The surface this binder covers, on structural protein P5 from Morganellaceae, is a patchwork of loops and helices. It includes the start of the target's chain and a stretch where a helix gives way to a loop containing a glycine.

Target sequence: MTRGIRNNNPGNIDHNSANKWQGQLPHDPKIESRFCRFESPEYGIRALMKLLCNYHKKGYQTVAKMIDRWAPTNENNTSAYINGVAKALGVDPHQVMTVDKVTLIGLAKSIIRHENGKQPYSEATFEKAFELL

Starting design, a minibinder of 70 residues: MDEFLEKMLAFESASPETLDAAADEYIAYYQGRIDRALRSGKPSPRELDLLQDIINSIREERDERRAAAQ

Predicted complex (target, then binder):
Amino acid sequence: MTRGIRNNNPGNIDHNSANKWQGQLPHDPKIESRFCRFESPEYGIRALMKLLCNYHKKGYQTVAKMIDRWAPTNENNTSAYINGVAKALGVDPHQVMTVDKVTLIGLAKSIIRHENGKQPYSEATFEKAFELL
Amino acid sequence: MDEFLEKMLAFESASPETLDAAADEYIAYYQGRIDRALRSGKPSPRELDLLQDIINSIREERDERRAAAQ
């Protein structure tokens, strides 16, 4: 089981003491020193979806801009990441997109696959996470 | 179907007889990504840690499924 799946944080959202996510567990560096931990996968996926919505509101409205904001100069495979997500969504990586339910779930699934090597969650889990927004 | 999806689906659906081979091919995919990142001369520690974590998870799942087939 990958770190992201164990943490119920399949987006591997960095812990930041300034942020309090819905369903976030108290930070415990003995368990996980870098990433948030959540009560359930629905809350971790909700947090990922919320970040993507906030990026869109801030003008990061393309796959390329969102992924670059998400995993900027820290990753040597950022172009491959961008292209993989865009392909999975069937969009040009520089096309302006909306953040409707279908697009947001597709983005989340693609990010989860990248971060964990698999996407183990049911459609019901994504729908519940979306409802929690 | 891209190489990632092909290897992931083959591993997820592997029978007890094909499990080890499917795991080896899926691990090799992630090892290739580690090797490319190292050759870049400026590897991201986050990226390397996550790729290694995925490899470790594949091995762990293979071992669990191997034991469950006993």

All structures and outcomes here are predictions from a structural model, plausible but not verified by experiment.

Binder helix 3 supplies most of the starting contacts. Its D53, S57 and E60 lie along target M1 to R3, its I54 rests on target N116 and G117, and its R46 and E61 form salt bridges with target E115 and K118, respectively. Binder F4 in helix 1 and Y26 in helix 2 also reach target G117. Each mutant is built on the best design so far and compared with it.

We begin with E47T+D53E, both in helix 3. Binder E47 rests on target E75, while D53 sits against target T2 and R3 and hydrogen-bonds to the latter's backbone. The way I read the prediction, this is a large loss for binding. No reliable complex emerges. The longer glutamate may overshoot the backbone bond, but either edit could be responsible.

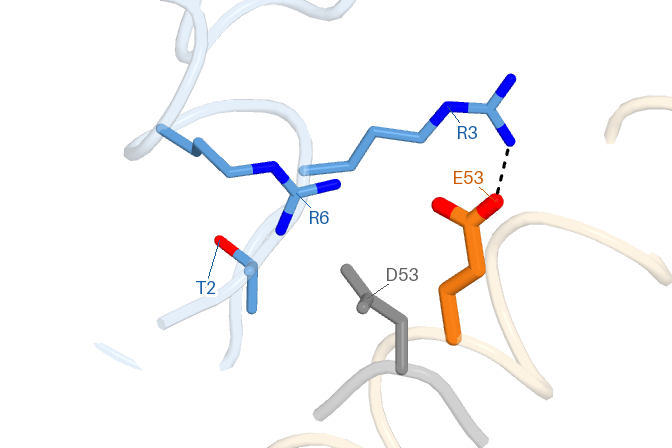
D53E beside target T2, R3 and R6, with the old side chain gray, the new one orange and target residues blue. Only one of the repeated predictions is pictured each time, with dashes for its possible hydrogen bonds; the text counts only contacts that most of the models share.

A21Q+P45E changes positions in helices 2 and 3 that have no lasting contact with the target. Versus the starting design, this mutant is predicted to be the stronger binder, and both edits carry forward. Neither new residue engages the target, but binder R36 gains a hydrogen bond to target N77. Replacing the proline may adjust the start of helix 3, though the edits cannot be separated.

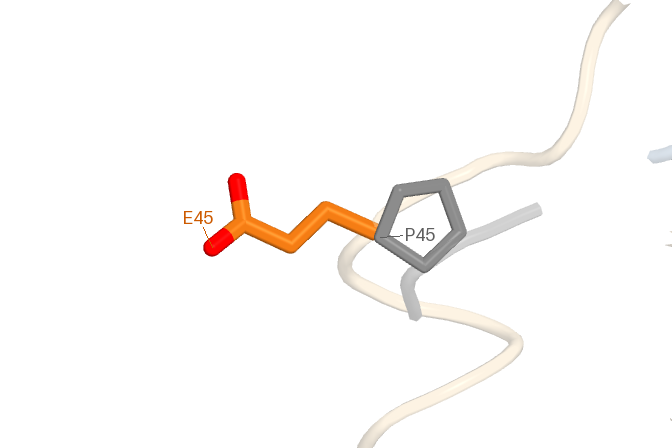
P45E, with no target residue near enough to draw.

E47N+S57V alters two hydrogen-bonding residues of helix 3: E47 now bonds to target N77, and S57 to the backbone of target M1. If these edits are introduced, binding is expected to weaken sharply. The model cannot place the binder with confidence. Branched valine suits helices poorly and may crowd the target, while the shorter asparagine may miss its partner.

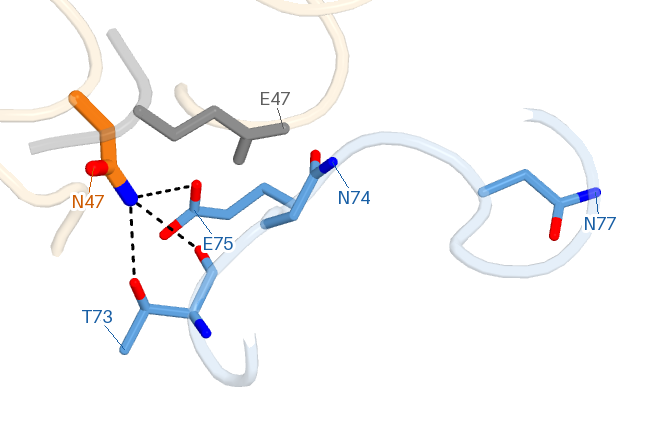
E47N near target T73, N74, E75 and N77.

S57A+E61D removes the serine hydroxyl that bonds to target M1 and shortens the helix 3 acid paired with target K118. As I see it, this is a predicted gain for binding, so both edits stay. A57 nestles against target M1 and T2, D61 has no regular partner, and binder E47 picks up target T73. Alanine is small and favors helices, which may outweigh the loss of two polar contacts that water competes for anyway.

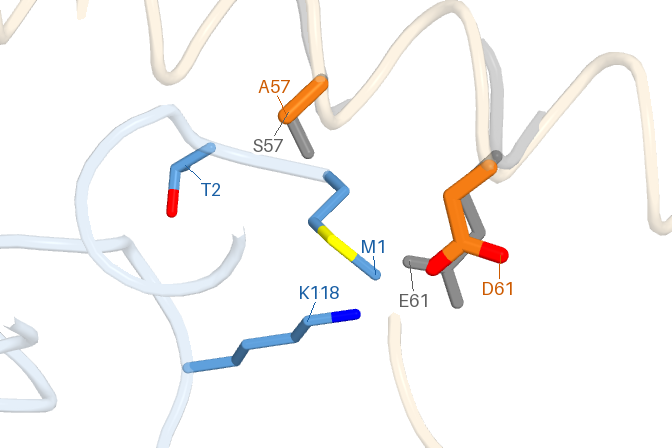
S57A+E61D with target M1, T2 and K118.

In E6R+Y30K, the helix 1 glutamate has no regular target contact, and the helix 2 tyrosine only grazes target R113 and G117. Versus the best design so far, this mutant is computed to be much the stronger binder, and it becomes the new base. Neither new side chain holds on to the target, so the contacts do not explain the gain.

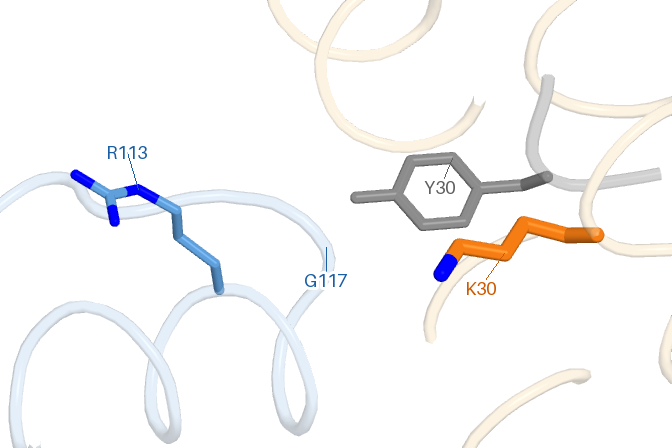
Y30K near target R113 and G117.

Y26R+R33Y edits helix 2. Y26 lies against target G117 and hydrogen-bonds to its backbone, while R33 brushes target N77. With this pair introduced, modelled binding weakens greatly. No dependable binding arrangement is found. Glycine leaves its backbone accessible to a flat ring, and flexible arginine is plausibly a poor substitute, although R33Y may contribute.

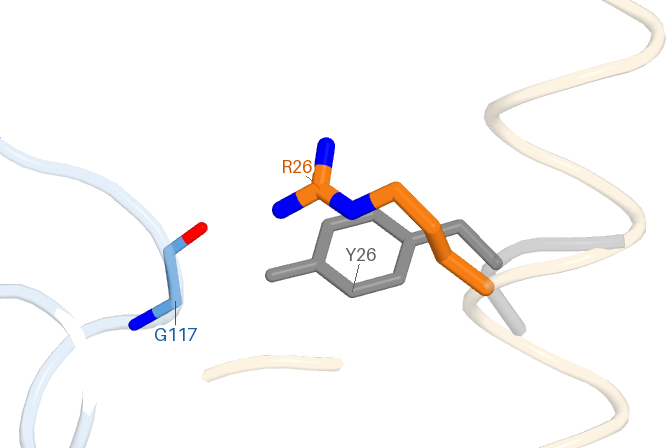
Y26R beside target G117, with the mutant laid onto the earlier design's pose.

Y26F+E47S keeps the ring on target G117 but removes its hydroxyl, and shortens E47, which now only skims target T73. I read the prediction as a heavy loss for binding. F26 scarcely reaches target G117, although S47 bonds to target N76 and binder D49 gains a salt bridge with target R3. The tyrosine's hydrogen bond may be what holds the ring in place.

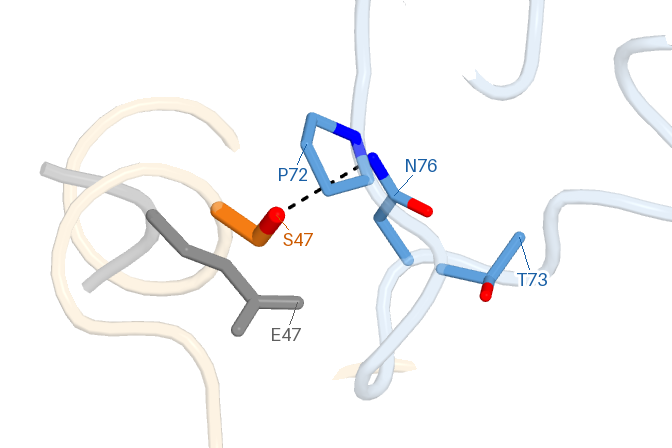
E47S near target P72, T73 and N76.

F4I+D53E replaces the helix 1 ring lying on target R113 and H114, and lengthens the aspartate at target T2 and R3. Against the best design so far, this is predicted to be a far weaker binder. Its placement is uncertain. D53E has now appeared in two such mutants, which casts suspicion on it without clearing F4I.

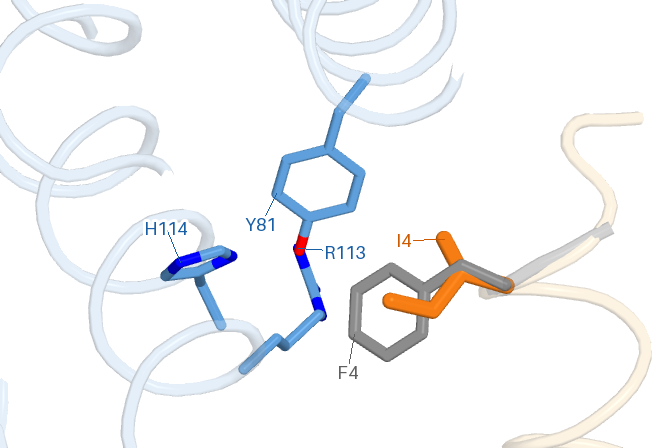
F4I near target Y81, R113 and H114, with the mutant laid onto the earlier design's pose.

L5P+E60D changes a helix 1 leucine that grazes target R113 and the helix 3 glutamate bonded to the backbone of target M1. If both go in, binding is expected to fall steeply. Neither new residue keeps a target contact, and binder A57 loses target M1. Aspartate may be too short here, and proline, lacking a backbone NH, probably disturbs helix 1.

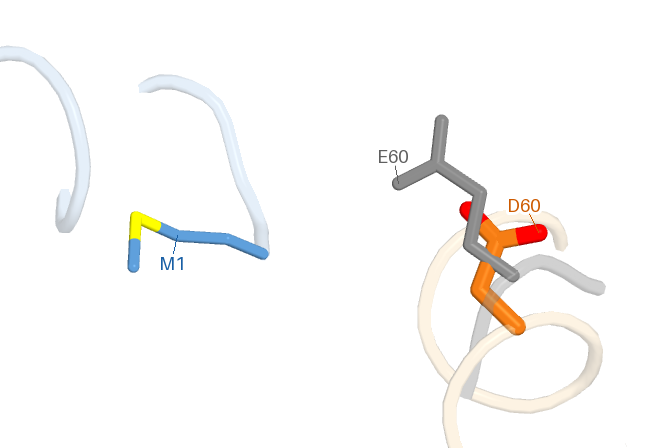
E60D beside target M1.

Consider M8Y+R33K. M8, in helix 1, rests on target R113 and G117, and R33 lightly touches target N77. To my eye, the computed result is a large loss for binding. Yet Y8 keeps both partners and adds target K118, while K33 brushes target H114. The contacts offer no clear explanation, though a rigid ring may fit less comfortably than pliable methionine.

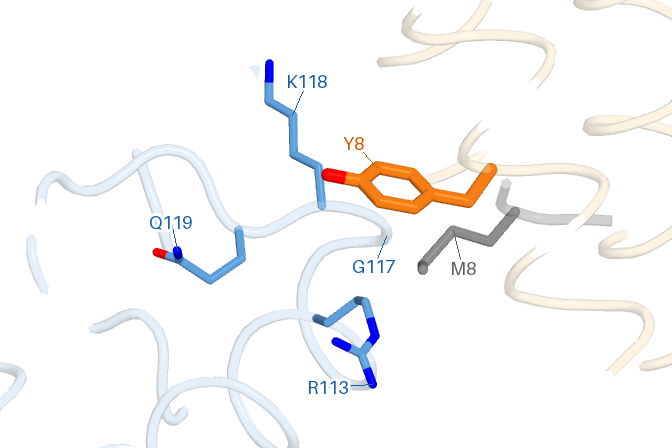
M8Y with target R113, G117, K118 and Q119.

I54E+E60R puts a charge where isoleucine covers target N116 and G117, and reverses the charge that meets the backbone of target M1. Compared with the best design so far, the mutant is predicted to bind far more weakly. The model settles on no trustworthy complex. Burying a carboxylate is costly, and arginine's side chain cannot accept a hydrogen bond as glutamate does, so both edits are suspect.

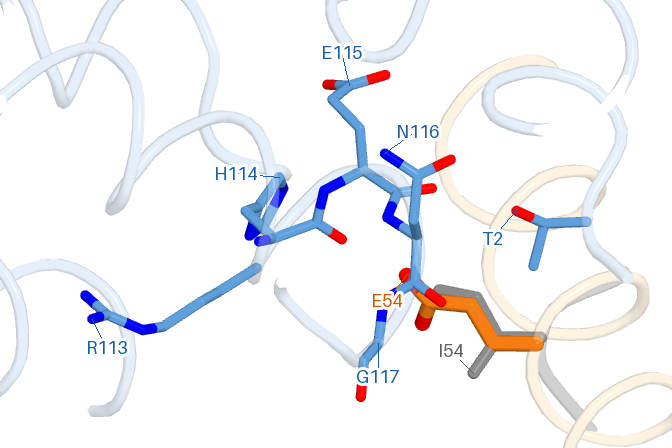
I54E near target T2, N116 and G117, with the mutant laid onto the earlier design's pose.

R33E+I54P swaps the arginine grazing target N77 for an acid, and the isoleucine on target N116 and G117 for proline. Once these are introduced, predicted binding drops severely. The binder finds no convincing position. A proline in the middle of helix 3 likely distorts the element carrying most of the interface.

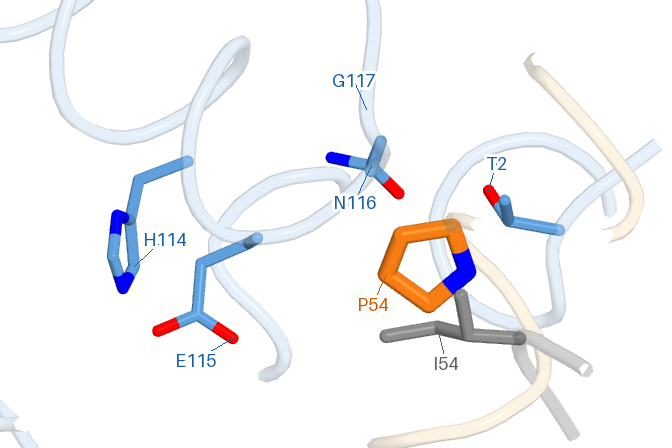
I54P near target T2 and H114 to G117.

L5F+R36H changes two peripheral residues: L5 skims target R113, and R36, in helix 2, now skims target N74. The way I see it, this is a major loss for modelled binding. F5 makes no lasting contact, H36 just reaches target N76, and binder M8 loses target G117. An edit at the rim may thus unsettle a more central neighbor.

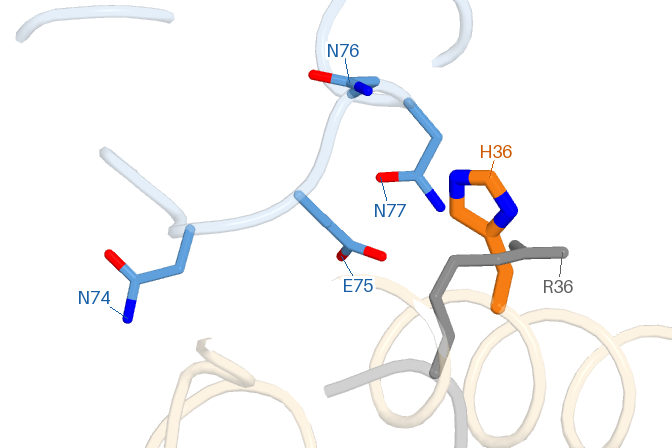
R36H near target N74 to N77.

L5D+D53L puts an acid in place of the leucine grazing target R113, and a leucine in place of the acid bonded to the backbone of target R3. If this exchange is made, binding is predicted to weaken greatly. No credible complex results. Leucine's side chain cannot hydrogen-bond, which fits the idea that position 53 needs both the polarity and the length of aspartate.

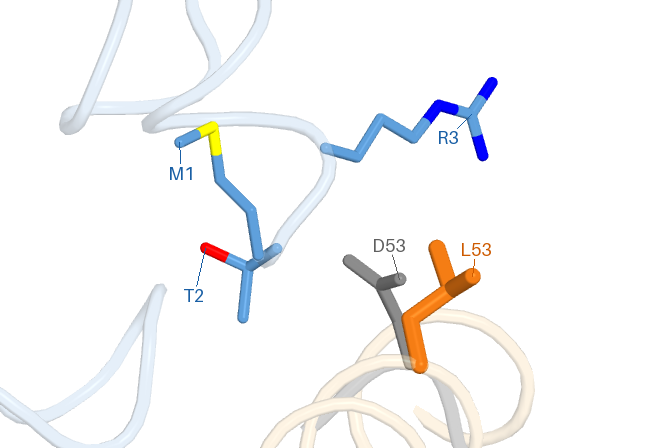
D53L beside target M1, T2 and R3, with the mutant laid onto the earlier design's pose.

M8I+R33T places branched residues where M8 meets target R113 and G117 and where R33 brushes target N77. Versus the best design so far, this is expected to be a much weaker binder. I8 keeps only target R113, and T33 still brushes target N77. Binder F4 loses target R113, and E60 loses its bond to target M1. New salt bridges, from binder E12 to target R113 and binder D61 to target K118, apparently cannot make up for the disturbed fit.

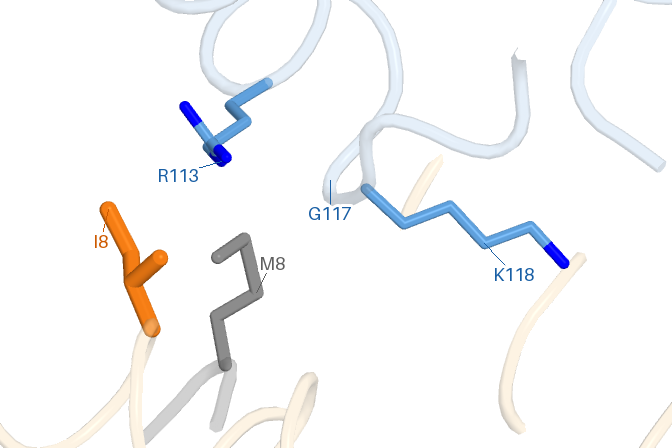
M8I with target R113, G117 and K118.

M8Y+I54E changes two residues that share target G117, with M8 also on target R113 and I54 on target N116. I take the prediction as a large loss for binding. The binder cannot be placed reliably. Since the earlier M8Y mutant still had a defined position, the charge at 54 is the likelier cause of that uncertainty.

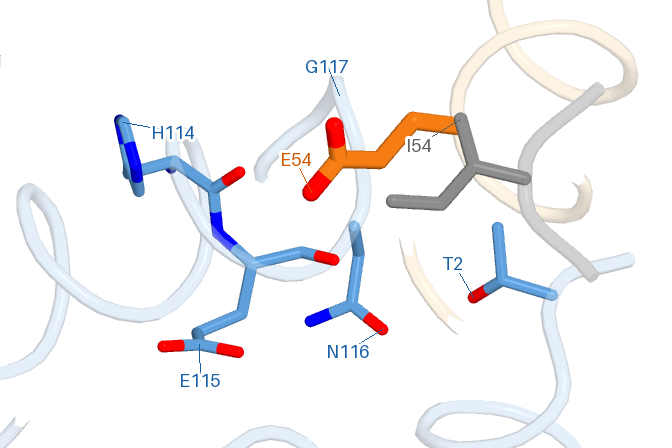
I54E near target T2 and H114 to G117.

F4Y+L5E adds a hydroxyl to the ring on target R113 and H114, and turns the leucine grazing target R113 into an acid. If these edits enter the binder, binding is predicted to weaken. Y4 stays on target R113 and bonds to its backbone but loses target H114. E5 skims target A88 and R113, and binder E47 bonds to target T73. The new hydrogen bonds may not repay the lost packing.

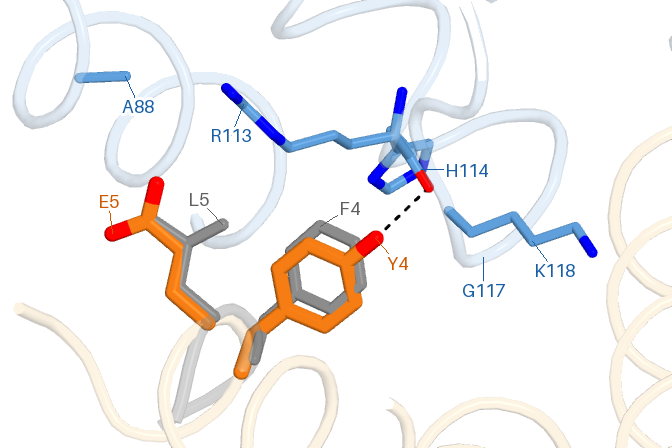
F4Y+L5E near target A88, R113 and H114, with the old binder laid onto the new pose.

M8Q+I54F makes the residue on target R113 and G117 polar, and the one on target N116 and G117 aromatic. Next to the best design so far, this mutant is modelled as far weaker. It has no well-defined place on the target. Phenylalanine may be too bulky despite being hydrophobic, and glutamine may pack less well than methionine.

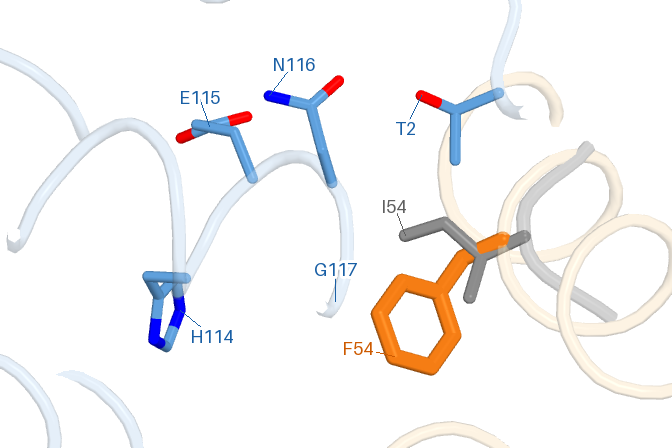
I54F near target T2 and H114 to G117.

The best design overall combines A21Q+P45E, S57A+E61D and E6R+Y30K. It is predicted to bind far better than the start, with a confidently modelled interface.

Final sequence: MDEFLRKMLAFESASPETLDQAADEYIAYKQGRIDRALRSGKPSERELDLLQDIINAIREDRDERRAAAQ

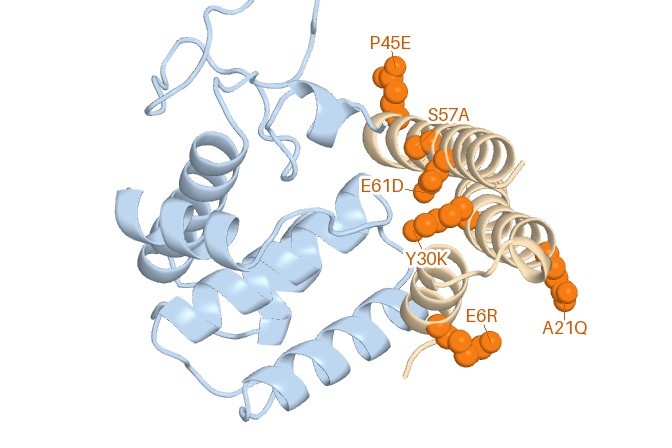
The final complex, with the target pale blue, the binder pale orange and the side chains that differ from the start as orange spheres.

What does this target want? Because the edits come in pairs, preferences at single positions are inferences. The predictions favor a close fit around target R113 to G117, supplied by a phenyl ring at binder position 4, flexible methionine at 8, tyrosine with its hydroxyl at 26 and hydrophobic isoleucine at 54. Along target M1 to R3, they favor backbone hydrogen bonds from acids of matching reach, binder D53 and E60, with a small alanine at 57 between them. Binder R46, paired with target E115, and L50, against target N12 and F35, complete the interface, though no mutant tests them.

The predictions disfavor prolines within the contacting helices, charge or extra bulk at binder position 54, and trading close packing for additional polar contacts. Every computed gain leaves the central residues intact and comes from edits at the edge of the interface or outside it.